A methionine on an exposed strand of YdeB, a putative transcription factor from Clostridium saccharobutylicum, lay at the heart of the site addressed by a 64-residue minibinder. All structures and binding outcomes described here were computed, and none came from an assay.

The target sequence was: MFSIGDKVVYPMQGIGIVEKIEDKVFSGKNKEYIIIKIFSNNLEIMIPSDKISNSNLRMISDNSTLDDILSSLNNMNNNSESLSSKERYQYNANKFKSGSLKDSAEVVYDLMLMNKEKALNTSEKQLYNIAHKFLVDEVSLIKDITESEATNFLHLDLN

The starting binder was: NSDNIIMIIMLVAKFLKKMKKKGKSVTPTVIVDDDGIHVLIYRYDDDGDTDEQLRAVRKLLKKL

The two are predicted to dock like this:
């Protein structure tokens, strides 16, 4: 259940806010819509309340969920390591599309490990930059800290 | 399905980014409905380039 003012995540778009919950008429049907505004580009997305469970829209995660995800990265066995560079990129790109915090964190971690072995190419670096930005943005909101502080907390830089 | 919806929203976001780079003011709204996806584009500028880009987006949406 979403409420006005809730901070949310939509896959591939990042952080947004539930701006409104209103009855709207489209195609002759009157339905309740949840209206979301994406922070980065001000895109407005309207989703009927009865389709919310089938959408990939989610609330911002809580602190305990974040901490569990980050702890699991230290024990992550990189099963993608046996893949070719092209296959490993596609694996990470597909994983990022889910929009989950866990998948995003794992994608960032894997790309960081890849960079330690061989500098990322342009496409890999673009995926890292987007996934890392989304992760930093969500951590910043979860912990109520600056982006700089969230970046330092995560310690998932390419260096 | 939800994968198609996410892809359509990515295409609209790409369109918005392109229009911003051209200095054009557009305000897109993506509406998920029983019959599919509706894209409403509110424009502050009226020129042919924006209309051409909107037609391209609509053609892509019809294929999905």
């Amino acid at each position: 259940m979403f409420s006005i003012g809730d901070k949310v995540v939509y896959p591939m778009q990042g952080i947004g806010i539930v701006e409104k919950i209103e009855d709207k008429v489209f195609s002759g049907k009157n339905k309740e819509y949840i209206i979301i505004k994406i922070f980065s580009n001000n895109l407005e997305i309207m989703i009927p309340s009865d389709k919310i469970s089938n959408s990939n829209l989610r609330m911002i995660s809580d602190n305990s969920t974040l901490d569990d995800i980050l702890s699991s990265l230290n024990n992550m066995n990189n099963n993608s390591e046996s893949l070719s560079s092209k296959e490993r990129y596609q694996y990470n790109a597909n994983k990022f599309k889910s929009g989950s915090l866990k998948d995003s964190a794992e994608v960032v971690y894997d790309l960081m490990l890849m960079n330690k072995e061989k500098a990322l190419n342009t496409s890999e670096k673009q995926l890292y930059n987007i996934a890392h930005k989304f992760l930093v943005d969500e951590v910043s909101l979860i912990k109520d800290i600056t982006e700089s502080e969230a970046t330092n907390f995560l310690h998932l830089d390419l260096n | 399905n939800s994968d198609n919806i996410i892809m359509i929203i990515m295409l609209v976001a790409k369109f918005l980014k392109k229009m911003k780079k051209k200095g054009k003011s557009v305000t897109p709204t993506v509406i998920v409905d029983d019959d599919g996806i509706h894209v409403l584009i509110y424009r502050y500028d009226d020129d042919g380039d924006t209309d051409e880009q909107l037609r391209a987006v609509r053609k892509l949406l019809k294929k999905l």

The binder's first strand paired with the target through backbone hydrogen bonds from P28, V30 and V32 to target E44 and that methionine, M46. Its first helix laid I6, I9 and M10 against target residues Y10 to Q13, while its loop residue D34 formed salt bridges with target K29, K31 and K51. Each trial was made from the best design so far, the baseline.

In trial 1, the modelled interface after I9V, A13G and P28A was plausibly far more stable. Binder V9 kept the contacts with target Y10, Q13 and I45, and position 13 remained marginal. A28 gave up proline's contact with target L43 but added a backbone hydrogen bond to N42, while binder L16 and V26 also reached N42. A freed backbone amide and smaller helix residues may have allowed a closer fit, though no mutation was isolated. All three were carried forward.

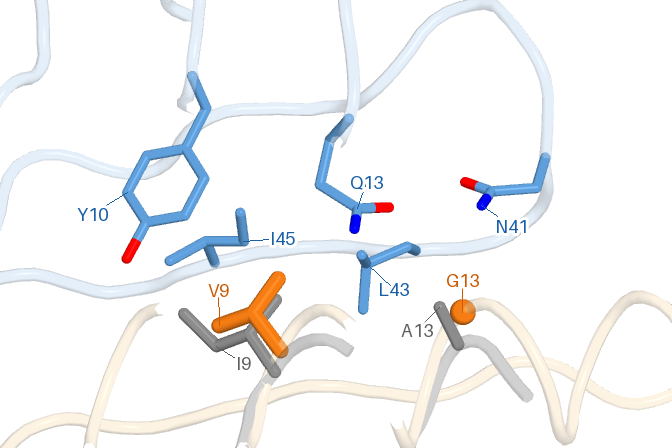
I9V and A13G beside target Y10, Q13, N41 and I45, with old side chains gray, new ones orange and target residues blue. Each close-up shows one of several predicted models, with close polar atoms joined by dashes; the text counts only contacts that most of the models share.

Trial 2 considered A28L, D33K and D34K, which greatly worsened predicted binding. No reliable pose remained. Binder D33 had hydrogen-bonded to target S27, and D34 had paired with target lysines, so charge repulsion was a likely contributor, as was crowding of the paired strands by leucine.

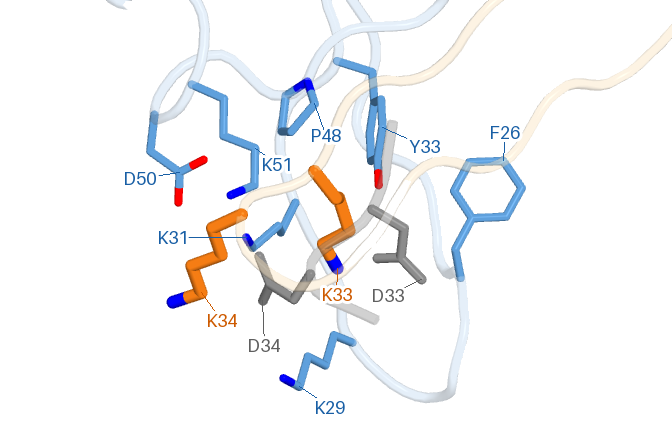
D33K and D34K, laid onto the earlier pose, near target K29, K31 and K51.

Predicted affinity after I6A, M7V and L16F, in trial 3, stood far below the baseline's. Binder I6 had rested against target Y10, P11, M12 and N56, and L16 against N41, N42 and L43, whereas M7 had no lasting contact. The variant could not be placed with confidence, perhaps because both ends of the helix's contact face were disturbed.

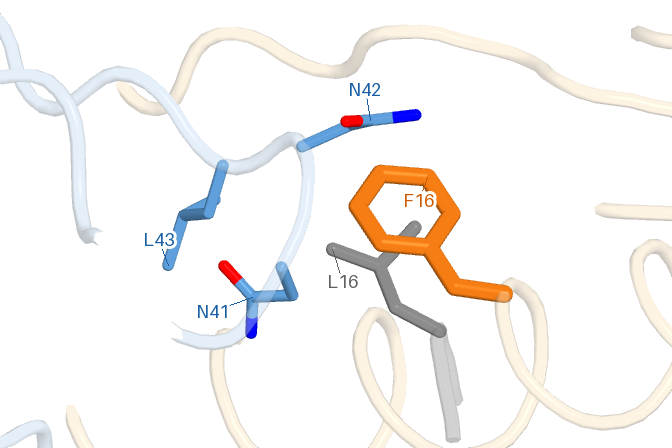
L16F beside target N41, N42 and L43.

M7Y and T29A, in trial 4, were flagged for a possible loss of predicted affinity. Binder T29 had hydrogen-bonded to target E44 and lain against M46, but alanine only grazed them, and binder V32 lost target I47. Position 7 stayed off the interface, making the missing threonine the likelier cause.

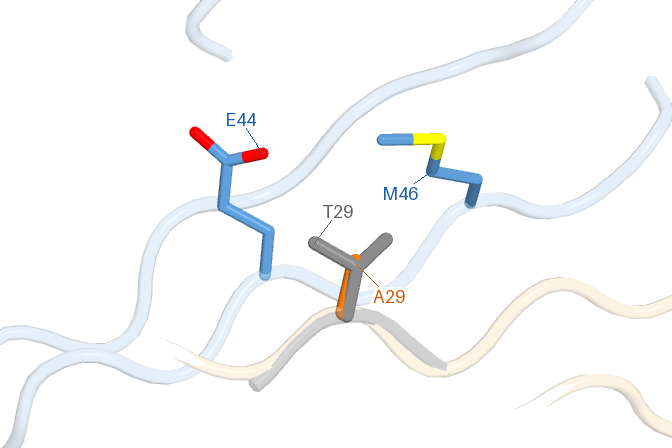
T29A beside target E44 and M46.

In trial 5, the computed effect of I6F and L54Y on binding was negative. Binder F6 kept target P11 and M12 and reached K97, but lost Y10 and N56, suggesting that a ring fitted less well than isoleucine. Binder position 54 made no steady contact in either form.

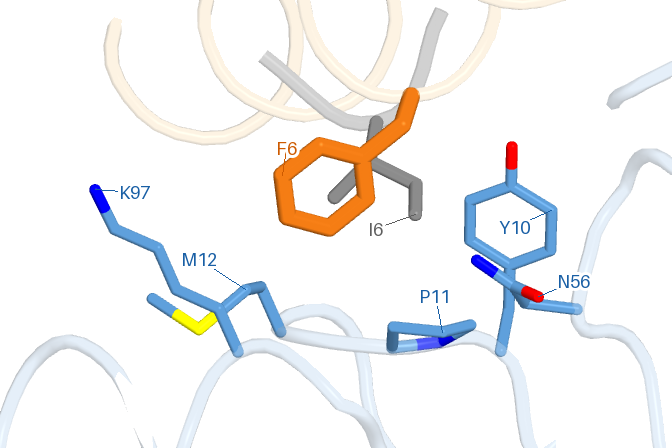
I6F among target Y10, P11, M12, N56 and K97.

The modelled interface after M10R, L16A and V32A, in trial 6, was plausibly far less stable. Binder M10 had touched target M12, L16 the stretch around N42, and V32 both I47 and P48. Trimming two hydrophobic side chains may explain why no dependable pose emerged, although the arginine could have contributed.

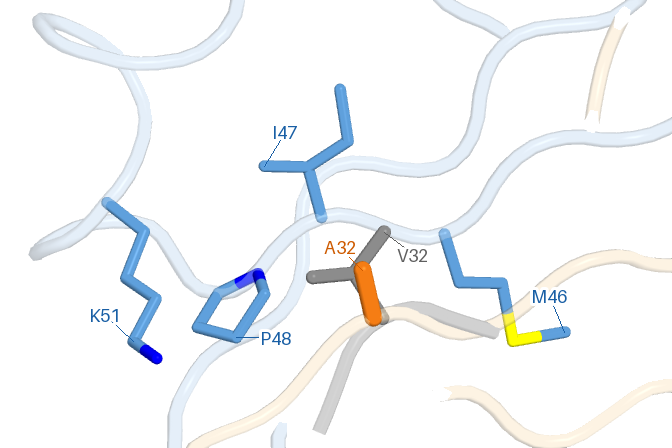
V32A beside target M46, I47, P48 and K51.

Trial 7 considered I5A, which tended to leave predicted binding alone. Either side chain merely brushed target Y10, so the isoleucine appeared dispensable. Binder D33 and H38 gained contact with target F26, while V32 lost its hydrogen bond to target Y33. The baseline was unchanged.

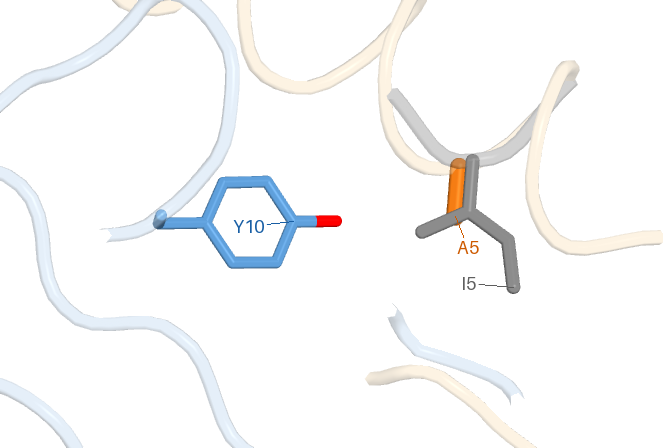
I5A beside target Y10.

After I6W, V9Y and I31S, in trial 8, expected affinity stood far below the baseline's. The pose became uncertain. Large aromatics probably overfilled the space around target Y10 that binder I6 and V9 had occupied, and serine offered little to replace I31 against target F26 and M46.

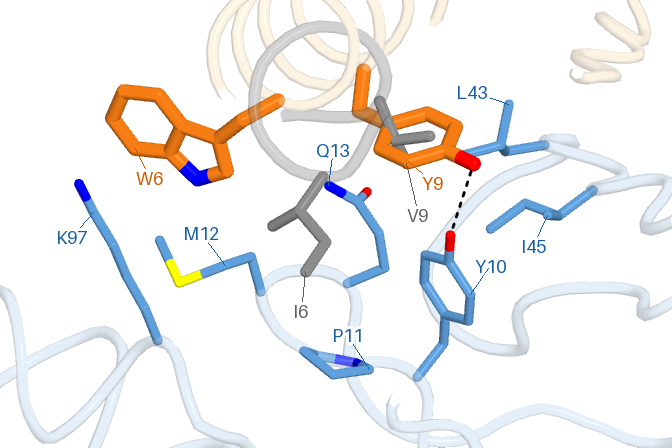
V9Y and I6W among target Y10, P11, M12, Q13 and I45.

Trial 9 flagged V30S for a possible large loss of computed affinity. Binder V30 had shared backbone hydrogen bonds with target E44 and M46. Serine could in principle make the same bonds, yet no convincing complex formed. Valine's preference for strands, and its nonpolar cover over those bonds, presumably supported the pairing.

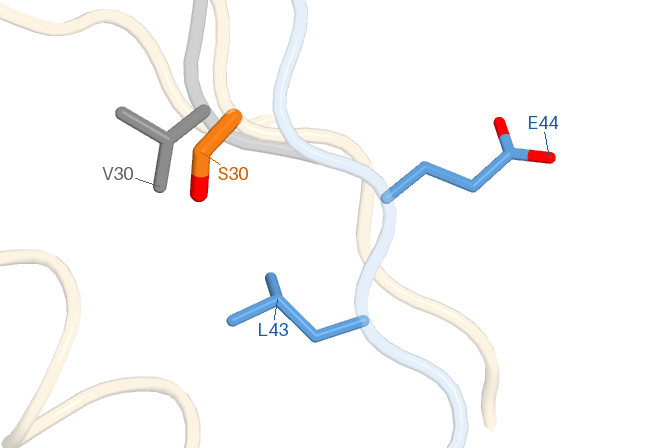
V30S beside target L43 and E44.

The predicted effect of I31V, V32T and D35A on binding, in trial 10, was strongly negative. Binder V31 still met target F26 and M46 and added Y33, and position 35 stayed peripheral. T32, however, lost valine's backbone hydrogen bonds and its snug fit against target I47 and P48, suggesting that a hydroxyl was poorly suited to this nonpolar patch.

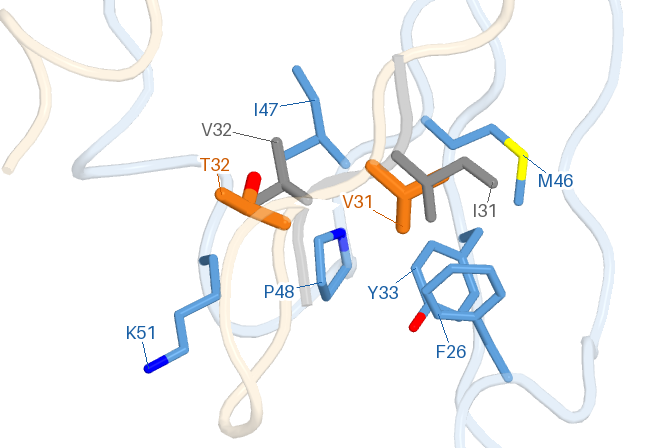
V32T and I31V among target F26, Y33, M46, I47 and P48.

In trial 11, the modelled interface after S2A and G13K was plausibly far less stable. Binder S2 had only skimmed target N54 and N56, and G13 target Q13 and N41, so lost contacts did not explain the unresolved pose. Lysine may have lacked room where glycine faced the target.

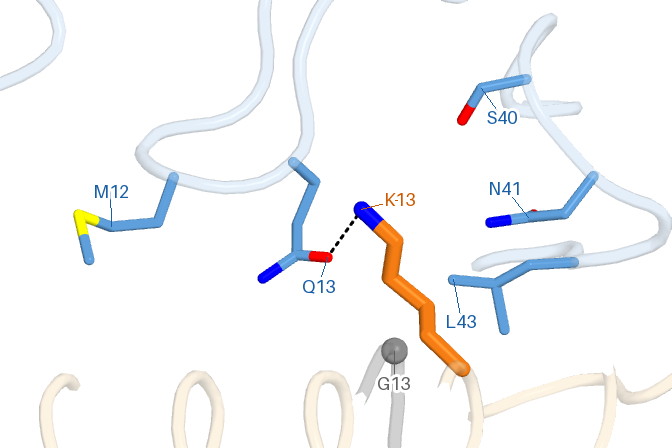
G13K near target M12, Q13, N41 and L43.

Trial 12 considered L16F, V30K and R58Y, which tended to worsen predicted binding. Binder K30 retained the backbone bonds to target E44 and M46, F16 lost target L43, and position 58 remained out of contact. The binder shifted, drawing its I6 and V9 off target Y10 and bringing its N-terminus to target Y89, A93 and N94. Strand pairing thus survived without valine, perhaps helped by lysine's long aliphatic stem.

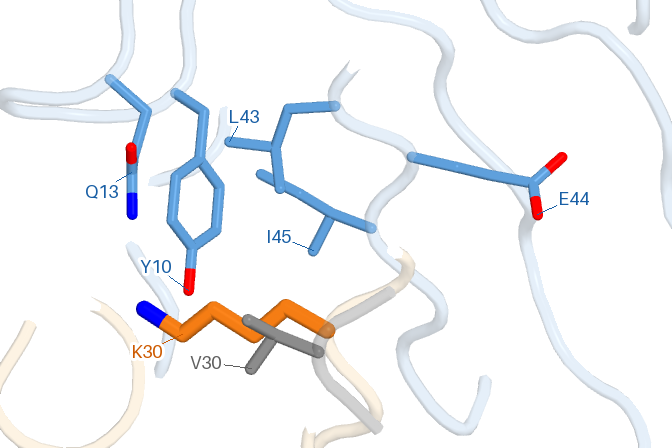
V30K near target Y10, Q13, E44 and I45.

Computed affinity after L61V, in trial 13, stood level with the baseline's. This residue of the binder's second helix engaged the target neither before nor after, and the mutation was not kept.

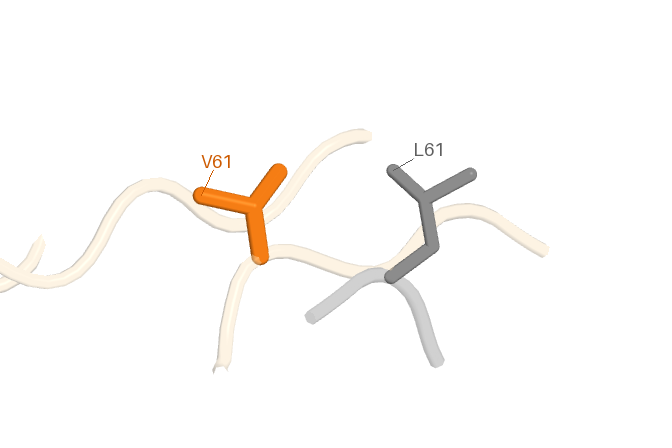
L61V, with the old binder laid onto the new pose and no target residue close enough to draw.

D33W, in trial 14, was flagged for a possible drop in predicted affinity. Tryptophan exchanged a hydrogen bond to target S27 for contact with F26, and binder D34 lost its salt bridge to target K51. The aromatic contact apparently did not repay the polar ones.

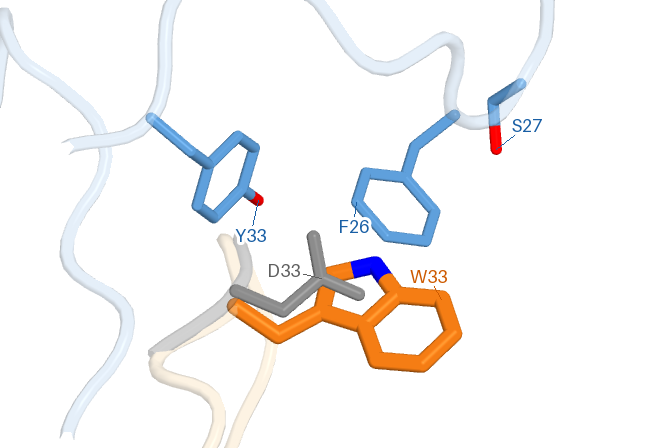
D33W beside target F26, S27 and Y33.

In trial 15, the modelled effect of L16F and L54H on binding was strongly negative. No trustworthy pose was found. Phenylalanine may have been too bulky for leucine's place against target N41 to L43, while L54H, away from the interface, could have disturbed the binder's own fold.

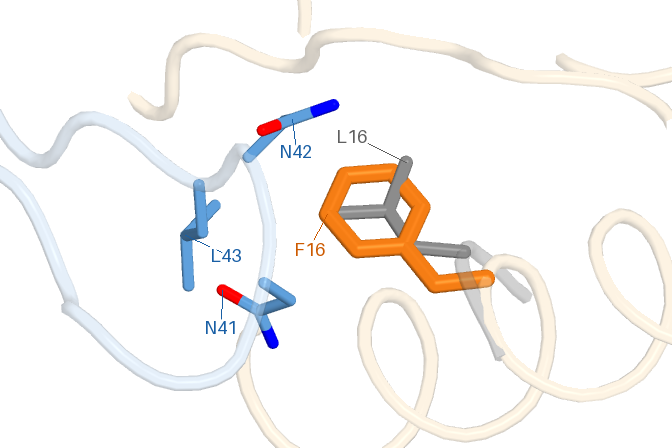
L16F near target N41, N42 and L43.

The predicted interface after L11I, in trial 16, was plausibly more stable. Neither residue at this position of the binder's first helix held a target contact, so the contacts left the gain unexplained. L11I entered the baseline.

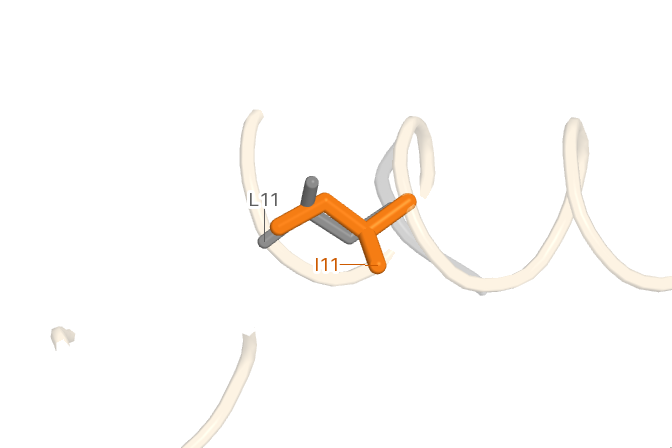
L11I, with no target residue near enough to be drawn.

Trial 17 considered I5G and M10H, which tended to leave computed binding unchanged. Binder H10 still lay against target M12, and position 5 still hardly reached Y10. Binder D33 gained interactions with target K31 and Y33, possibly offsetting those that V32 lost with target Y33, I47 and P48. Neither mutation was retained.

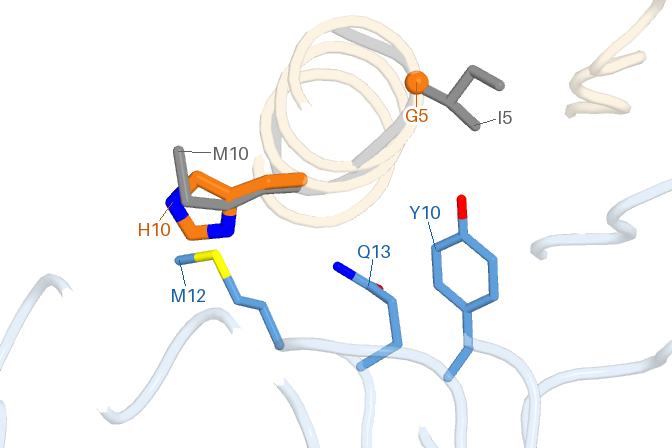
M10H and I5G beside target Y10, M12 and Q13.

Expected affinity after M10D and D33R, in trial 18, stood above the baseline's. Binder D10 maintained contact with target M12, while R33 traded the hydrogen bond to target S27 for contact with F26, an aromatic ring that suits arginine's flat, charged tip. Elsewhere, binder I6 met target N56, V32 met K51, and K20 hydrogen-bonded to the backbone of target S40. Since tryptophan had also reached F26, that contact alone seemed insufficient as an explanation. Both mutations were carried forward.

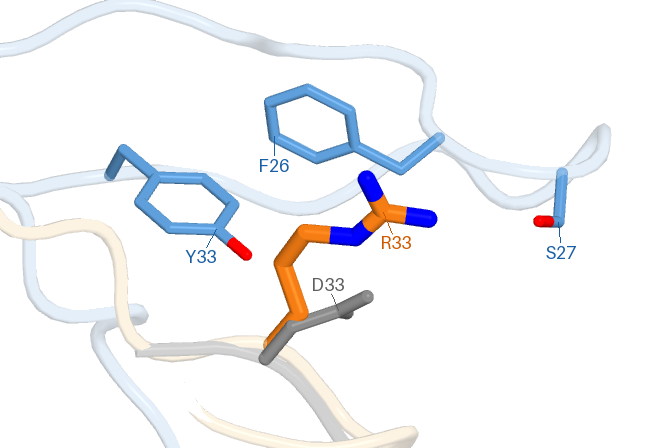
D33R beside target F26, S27 and Y33.

S2N, L40K and K62A, in trial 19, were flagged for a possible gain in predicted affinity. Where binder S2 had scarcely reached target N54, the longer asparagine hydrogen-bonded to its backbone and to N56, and rested on S55. Binder positions 40 and 62 made no steady target contact, so S2N was the likeliest contributor, although it was not tested alone. All three were kept.

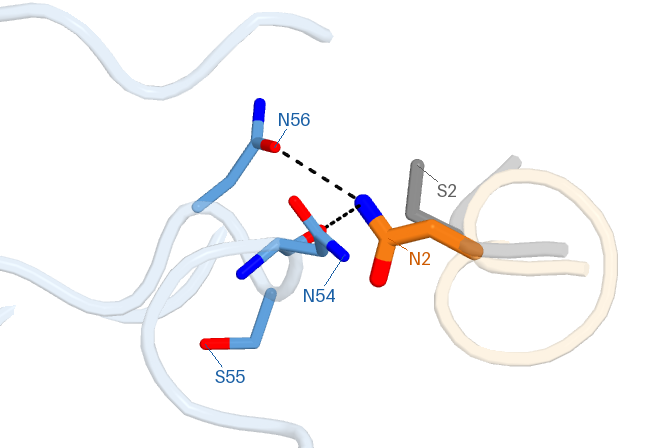
S2N beside target N54, S55 and N56.

The best design overall combined S2N, I9V, M10D, L11I, A13G, P28A, D33R, L40K and K62A. Its interface was modelled with confidence, and it was predicted to bind far better than the starting binder.

Its sequence was: NNDNIIMIVDIVGKFLKKMKKKGKSVTATVIVRDDGIHVKIYRYDDDGDTDEQLRAVRKLLAKL

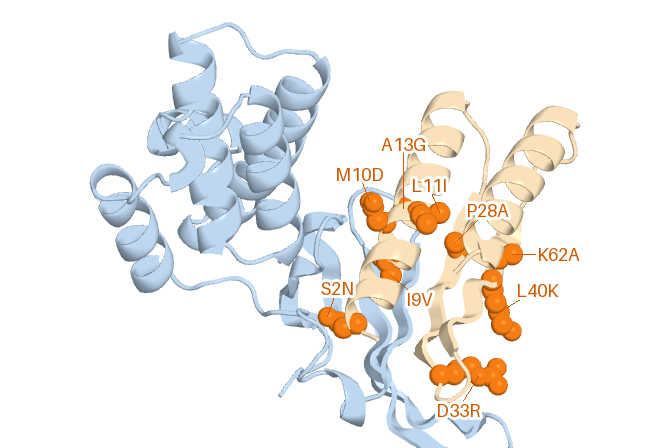
The final complex, with the target pale blue, the binder pale orange and side chains that differ from the start as orange spheres.

The predictions favored a binder whose strand paired with target N42, E44 and M46. That strand fared best with a small alanine at 28, a hydrogen-bonding threonine at 29, and branched nonpolar residues at 30 to 32, the latter two covering target F26, M46, I47 and P48. Beyond them, arginine at 33, introduced with aspartate at 10, met target F26, and an acid at 34 met target K31. On the binder's helix, the predictions favored moderate aliphatic side chains at 6, 9 and 16, glycine at 13, and an asparagine at 2 reaching the target's N54 to N56 loop, while positions 5 and 61 tolerated smaller residues. They disfavored serine at 30 and tryptophan at 33 and, on the weaker evidence of combined mutations, aromatics at 6, 9 or 16, bulk at 13 or 28, alanine at 29, a smaller or polar residue at 32, and lysine at 34.